The target is an MD-2-related lipid-recognition domain-containing protein from Streptomyces.

Target sequence: MSGFSYRDQGLPTDPLQIQHISITPDPPKQGAVLKAVITATVQEEMTDGAYIDVTVKLGLIKLFSKTYNLFEKLKGDTSEGWSLTATPGVAGEPIKPGDIELTLTRDLKDVPHAKFTVQARAFTAADDDLAAIDFTVDLMAPPAG

Starting antibody Fv, with the heavy chain (HC) and light chain (LC) each numbered sequentially: VH: EVQLVESGGGLVQPGGSLRLSCAASGFSVSDYEMHWVRQAPGKGLEWVASINASNGDISYADSVKGRFTISADTSKNTAYLQMNSLRAEDTAVYYCAREWWIAFDYWGQGTLVTVSS VL: DIQMTQSPSSLSASVGDRVTITCRASQSIDYQLAWYQQKPGKAPKLLIYSAILLQSGVPSRFSGSRSGTDFTLTISSLQPEDFATYYCQQSSSYPRTFGQGTKVEIK

In silico complex, binder last:
Amino acid sequence: MSGFSYRDQGLPTDPLQIQHISITPDPPKQGAVLKAVITATVQEEMTDGAYIDVTVKLGLIKLFSKTYNLFEKLKGDTSEGWSLTATPGVAGEPIKPGDIELTLTRDLKDVPHAKFTVQARAFTAADDDLAAIDFTVDLMAPPAG
Amino acid sequence: EVQLVESGGGLVQPGGSLRLSCAASGFSVSDYEMHWVRQAPGKGLEWVASINASNGDISYADSVKGRFTISADTSKNTAYLQMNSLRAEDTAVYYCAREWWIAFDYWGQGTLVTVSS
Amino acid sequence: DIQMTQSPSSLSASVGDRVTITCRASQSIDYQLAWYQQKPGKAPKLLIYSAILLQSGVPSRFSGSRSGTDFTLTISSLQPEDFATYYCQQSSSYPRTFGQGTKVEIK
């Protein structure tokens, strides 16, 4: 039984088009390292100053939000216990049009035992849309087996 | 297990300096914002400073700006608070704390700083 | 700066009593509030984060709630180990700010 789902909330004109997201392990396990592999197509060049607003929710209740600089994350920013890498163009700017794979890593050792919705909204430095994804991480789902 | 151990407190004269250390284990200081919070004898809690060691973001309480410097050495997994131009009102137990989910989930036991002639 | 006004400053209660402590923020902080317990000579201990979520290892008699900018910590049935000072803390913005504390004493 999967403890992960996502919904693309972006527009087909957004520079980053999400193809697929998978996680390992699924269901996600508290105390394990979560790895998310995001396959996407870049339609327009993405440049420095791009940022990601992340909102963590429990149902309709917004627990908190934080803003991250996209290229600082790609350069090795591990703040808030998660990291992001890109293939091709490791930690590089600008990100050119074409297919891209983003890998997100998060150690779940101190994450609450709950079912969360996470809203990710990415923007250019000029505040134009880049991508929008909602995803559910269910840490209460029974382990497979 | 997560542990935070402060050290470097002591008695110092007004105008003097001290450097506090917060040695962390069970996690990397680069993965969490680290904070200093102080408590004067018989008083409440007062936030002092924070650092994100991964991106270098730093914040200070107004009462300490220009006198205190927070830093981190990720190779030693340790946060520091350099305290200069100390005043009697800086007398307090100084705690270091880790921020997680916008809350301080682990605290050290504190180190006492006494500023007195 | 966001001011956190905590009340009462102290209260006396008996084991088994329901205890309510309130904290008011000077502006909206959504659910970005924490509650801590501190016993004499000890570091604070996190009880509630995000205004309503119970920290791991904290007894279920502790709960948090929000109504606008008013936040409540409730102890449903006070136990001997709950006599302590309680602090709220907002984390919506820097500087992080605490309420003045509420001392809960044996009646």
């Amino acid at each position: 039984m999967s403890g992960f789902s996502y919904r693309d909330q972006g527009l087909p004109t957004d520079p980053l088009q999400i193809q697929h997201i998978s996680i390992t392990p699924d269901p996600p396990k508290q105390g394990a390292v979560l790895k998310a592999v995001i396959t996407a197509t870049v339609q327009e060049e993405m440049t420095d100053g791009a940022y990601i607003d992340v909102t963590v929710k429990l149902g309709l209740i917004k627990l908190f939000s934080k803003t991250y600089n996209l290229f600082e994350k790609l350069k090795g920013d591990t703040s808030e216990g998660w990291s992001l890498t890109a293939t091709p163009g490791v930690a590089g700017e600008p990100i050119k049009p074409g297919d891209i794979e983003l890998t997100l890593t998060r150690d779940l050792k101190d994450v609450p035992h709950a079912k969360f919705t996470v809203q990710a909204r990415a923007f250019t430095a000029a505040d134009d849309d880049l991508a929008a994804i909602d995803f559910t991480v269910d840490l209460m789902a029974p382990p497979a087996g | 297990e997560v542990q935070l151990v402060e050290s470097g407190g002591g008695l110092v004269q007004p105008g003097g300096s001290l450097r506090l250390s917060c040695a962390a284990s069970g996690f990397s200081v680069s993965d969490y914002e680290m904070h200093w919070v102080r408590q004067a004898p018989g008083k409440g809690l007062e936030w002092v400073a924070s650092i994100n060691a991964s991106n270098g973001d730093i914040s200070y309480a107004d009462s300490v700006k220009g006198r205190f410097t927070i830093s981190a050495d990720t190779s030693k997994n340790t946060a520091y608070l350099q305290m200069n131009s100390l005043r009697a009102e800086d007398t307090a137990v100084y705690y270091c704390a880790r921020e997680w989910w916008i809350a301080f989930d682990y605290w050290g036991q504190g180190t006492l700083v006494t500023v007195s002639s | 700066d966001i001011q956190m006004t905590q009340s009462p400053s102290s209260l006396s209660a008996s084991v088994g009593d329901r205890v309510t402590i309130t904290c008011r923020a000077s502006q909206s902080i959504d659910y970005q509030l924490a509650w801590y317990q501190q016993k004499p000579g000890k570091a604070p201990k996190l009880l509630i984060y995000s205004a309503i979520l119970l920290q791991s290892g904290v007894p279920s008699r502790f709960s948090g709630s929000r109504s606008g900018t008013d936040f409540t910590l409730t102890i449903s049935s006070l136990q001997p180990e709950d006599f302590a000072t309680y602090y709220c803390q907002q984390s919506s913005s820097y500087p992080r700010t605490f309420g003045q504390g509420t001392k809960v004493e044996i009646k």

All structures and effects described here come from computation, not from experiment.

## Mutant 1

With HC N55S, LC Q32E and LC S91T, predicted affinity rises. LC E32, in CDR-L1, still rests against target F64 and adds a hydrogen bond to the backbone of target S65, a plausible source of the gain. HC S55 only grazes the target, and LC T91 makes no lasting contact. Nearby, HC N52 gains a hydrogen bond to target S79, while HC W100 loses one to target D110. The three substitutions are carried forward together as the parent sequence.

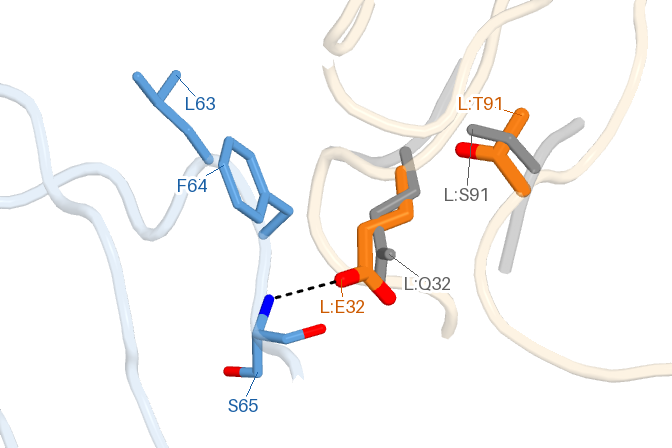
LC Q32E and S91T near target L63, F64 and S65, with old side chains gray, new ones orange and target residues blue. Here and below, any dashes link polar atoms that lie close in one sampled model; the discussion ignores those that don't recur across predictions.

## Mutant 2

HC N52F, S54T and I102G are expected to hurt badly, and no reliable binding mode emerges. In the parent, HC N52 hydrogen-bonds to target S79, HC S54 lies against target D77, and HC I102 covers target F64. Phenylalanine cannot make that hydrogen bond, and glycine has no side chain to cover a ring, so either loss could matter.

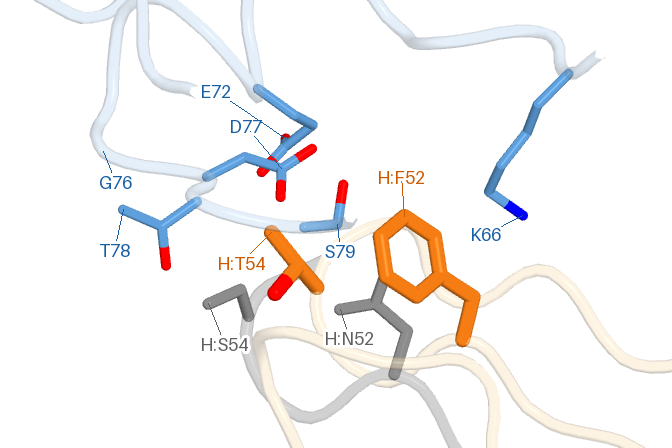
HC S54T and N52F beside target D77, T78 and S79.

## Mutant 3

The pairing of HC I102P with LC E32K strongly underperforms in silico, leaving the complex uncertain. Both original residues touch target F64. Proline may distort CDR-H3, while lysine reverses the charge near target K66 and probably forfeits the hydrogen bond to target S65.

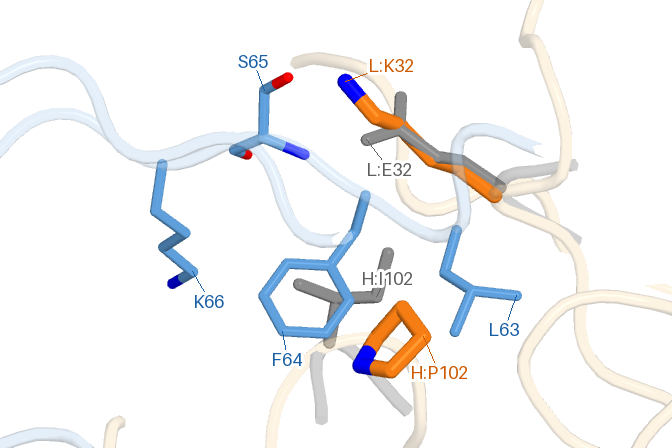
LC E32K and HC I102P laid onto the parent's pose, near target F64, S65 and K66.

## Mutant 4

Predicted affinity falls with HC N52D and S54G, and the antibody has no well-defined placement. Aspartate brings a negative charge toward a target stretch that already holds D77 and E80. Glycine removes the side chain that meets target D77 and may loosen CDR-H2.

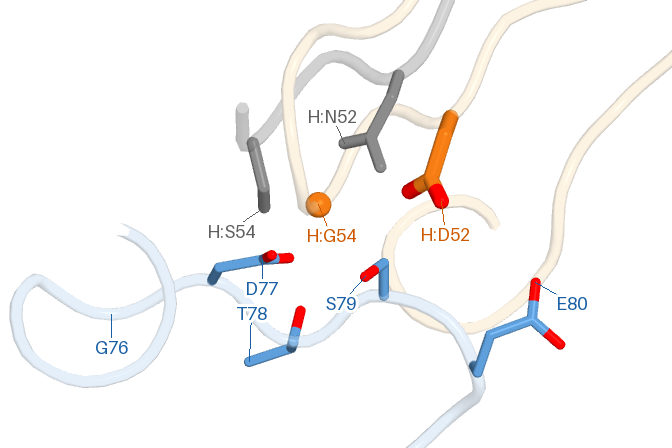
HC S54G and N52D beside target D77, S79 and E80.

## Mutant 5

Together, HC S54N, LC Y31T and LC Y49F are predicted to be very harmful. The parent residues contact target D77, I61 and P112, respectively. Threonine offers the hydrophobic I61 much less surface than tyrosine does, but without a dependable model of the complex, no single substitution can be blamed.

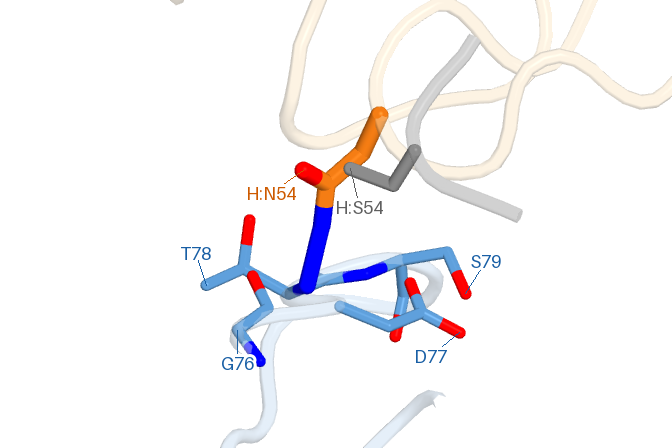
HC S54N beside target D77, T78 and S79.

## Mutant 6

HC N52Y and S55F send predicted affinity sharply down, with no convincing docked structure. Small polar side chains give way to rings opposite target E72, D77 and S79. These may crowd a polar surface and cost HC position 52 its hydrogen bond to target S79.

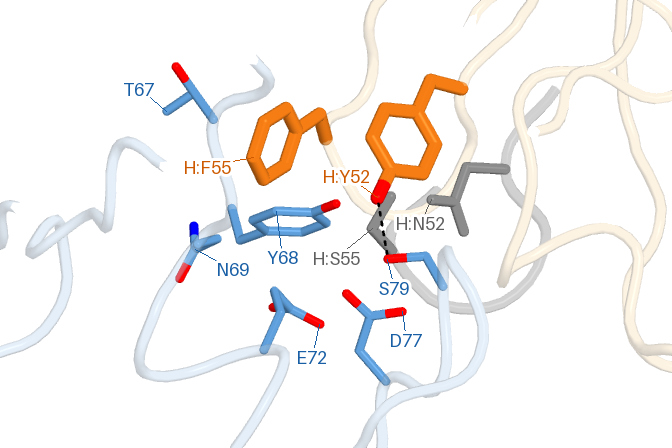
HC N52Y and S55F near target E72, D77 and S79.

## Mutant 7

Combining HC S30Y with LC S50L is expected to hurt greatly. HC S30 only brushes target T78 and S79, while LC S50 sits against target L63. Leucine might seem a natural partner for L63, yet a snug site may have no room for it. The mutant's placement is too uncertain to confirm this.

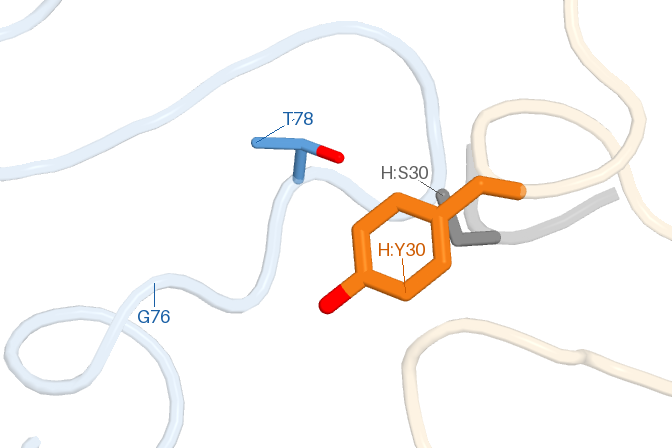
HC S30Y near target G76 and T78.

## Mutant 8

A mutant carrying LC Y31K and L53F underperforms by a wide margin in silico and yields no trustworthy complex. The parent residues meet target I61 and L63, a greasy strand surface. Lysine puts a charge on that surface, close to target K62, and phenylalanine may be an awkward shape for the space leucine fills.

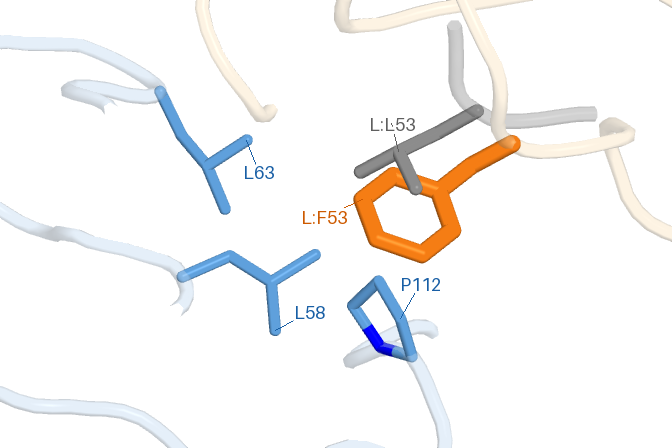
LC L53F near target L58, L63 and P112.

## Mutant 9

HC N52Y and R98Y are predicted to be severely harmful, and the binding mode is unresolved. HC R98, in CDR-H3, has only marginal contact with target D110, though its charge complements that aspartate. Every replacement of HC N52 so far accompanies a decline, suggesting that its bond to target S79 is useful in this pose, but none is tested alone.

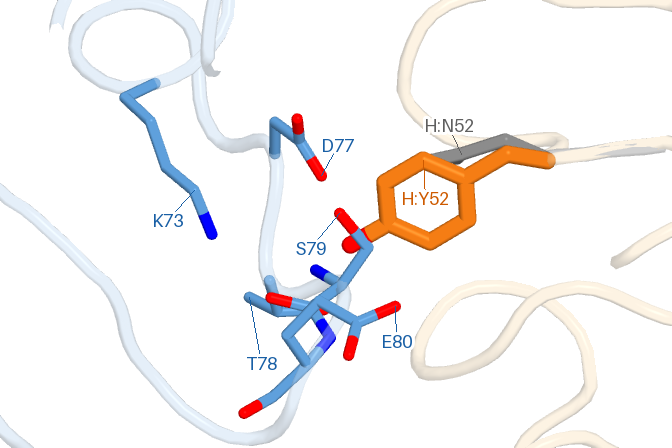
HC N52Y laid onto the parent's pose, near target D77, S79 and E80.

## Mutant 10

With LC D30A and S50N, predicted affinity drops and the pose becomes doubtful. Alanine gives up the salt bridge between LC D30 and target K62 and offers little surface in return. Asparagine sets a larger polar group against target L63.

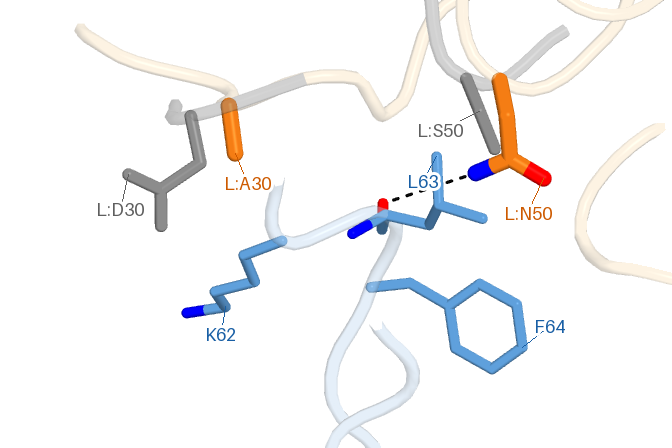
LC S50N and D30A beside target K62, L63 and F64.

## Mutant 11

HC I102Y and LC D30L are expected to help. HC Y102 keeps isoleucine's contact with target F64 and also reaches target E80, forming a hydrogen bond. LC L30 trades the salt bridge to target K62 for nonpolar contact along target K62, L63 and F64, so that bridge appears dispensable when other contacts replace it.

The antibody also shifts. HC D31 gives up its hydrogen bonds to target T78 and E80, and HC E33 loses its salt bridge to target K66. Instead, HC D31 and Y32 settle against target K109, whose backbone hydrogen-bonds to HC W100. The credit cannot be split between the substitutions, and both enter the parent sequence.

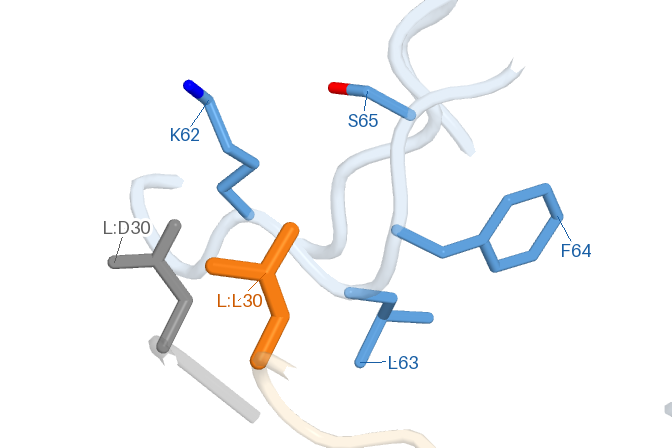
LC D30L alongside target K62, L63, F64 and S65.

## Mutant 12

Predicted affinity falls steeply with LC L30W, Y49L and S92D, and no credible pose remains. Tryptophan may be too bulky for the place leucine occupies on the target strand, and LC position 49 loses the ring that lies on target P112. LC S92 bonds to target K66 through its backbone, so contacts give no clear reason for aspartate to hurt there.

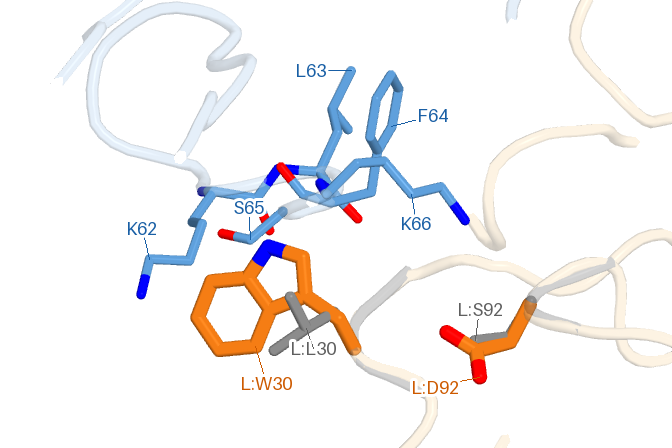
LC L30W and S92D laid onto the parent's pose, along target K62 to K66.

## Mutant 13

HC Y32D and W101I are predicted to do major harm, leaving the interface undefined. HC W101 nestles among target F64, V111, P112 and F116, a hydrophobic cluster that isoleucine probably cannot fill. Replacing HC Y32 removes a ring from target K109 and D110 and puts a like charge beside the latter.

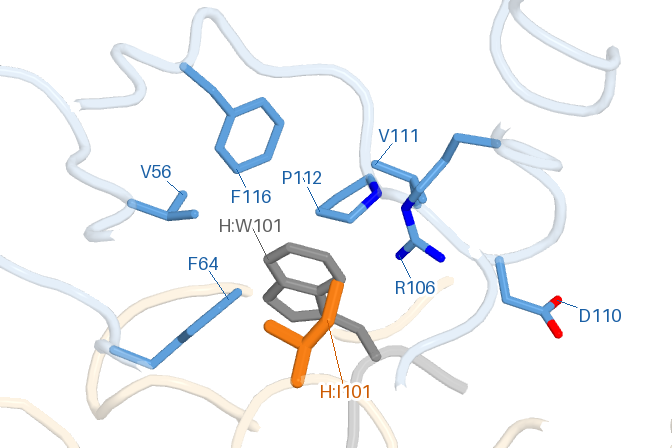
HC W101I among target F64, V111, P112 and F116.

## Mutant 14

The combination of HC I58T and LC S92K outperforms the parent in silico. The contacts do not explain why. HC position 58 stays clear of the target, LC K92 has only a glancing contact with target K66 where serine had a backbone hydrogen bond, and LC L30 no longer rests on target K62. Both substitutions join the parent sequence.

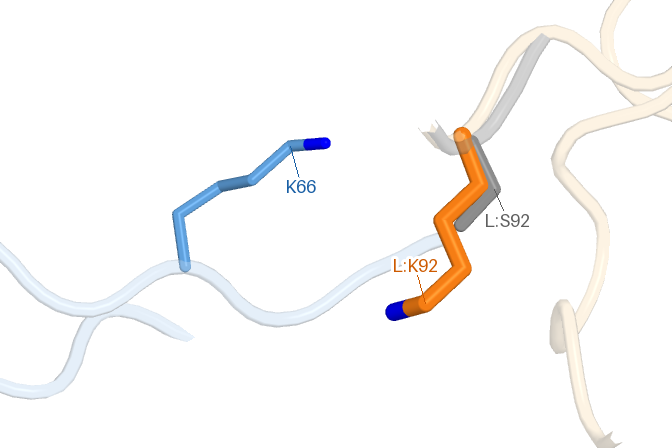
LC S92K near target K66.

## Mutant 15

LC L30D, L53F and T91S are expected to hurt substantially. LC D30 restores the salt bridge to target K62 but abandons target L63 and F64. LC F53 keeps leucine's contact with target L58 and adds P112, while LC S91 just skims target K66. The pose slides back, with HC D31 returning to target T78 and both HC D31 and Y32 leaving target K109. The arrangement around K109 seems preferable, although three substitutions share this result.

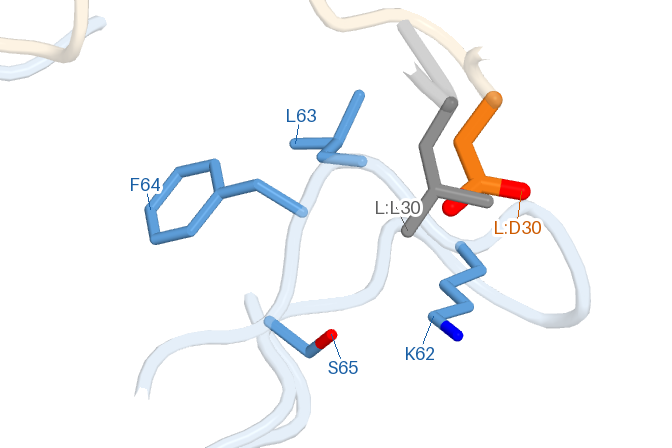
LC L30D alongside target K62, L63, F64 and S65.

## Mutant 16

With LC L30F and I52V, predicted affinity plunges and the complex cannot be modelled reliably. LC I52 only grazes target I61, so trimming it removes little. The likelier cause is the rigid ring replacing LC L30 against target L63 and F64, consistent with the tryptophan in mutant 12.

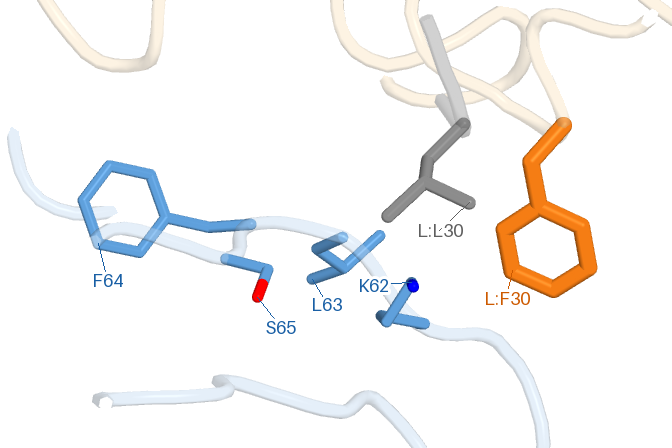
LC L30F alongside target K62, L63, F64 and S65.

## What the predictions favor

Mutant 14 is the best design overall, with a confidently modelled interface and far higher predicted affinity than the start. It carries HC N55S, I58T and I102Y, and LC D30L, Q32E, S91T and S92K.

Final sequence: VH: EVQLVESGGGLVQPGGSLRLSCAASGFSVSDYEMHWVRQAPGKGLEWVASINASSGDTSYADSVKGRFTISADTSKNTAYLQMNSLRAEDTAVYYCAREWWYAFDYWGQGTLVTVSS VL: DIQMTQSPSSLSASVGDRVTITCRASQSILYELAWYQQKPGKAPKLLIYSAILLQSGVPSRFSGSRSGTDFTLTISSLQPEDFATYYCQQTKSYPRTFGQGTKVEIK

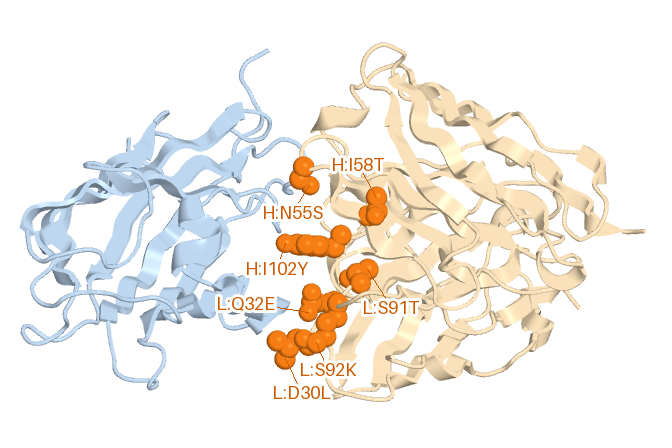
The final complex, with the target pale blue, the antibody pale orange and side chains that differ from the start as orange spheres.

The predictions favor a binder that surrounds target F64 and grips the loop from target K109 to P112. That means a large aromatic at HC 101 for the hydrophobic cluster, and a tyrosine at HC 102 to touch F64 while hydrogen-bonding to target E80. HC Y32, HC W100 and LC Y49 lay rings against the loop, and an acid at HC 31 pairs with target K109.

Along the target strands, the favored residues are a leucine at LC 30 for L63 and F64, a tyrosine at LC 31 for I61 and L63, a glutamate at LC 32 to form a salt bridge with K66, and a leucine at LC 53 for L58.

The models argue against rings at LC 30, LC 53 or in CDR-H2, larger residues at LC 50, positive charge at LC 31 or 32, and shrinking HC 101 or 102. Each warning comes from mutants with several substitutions, so it is an inference about that position.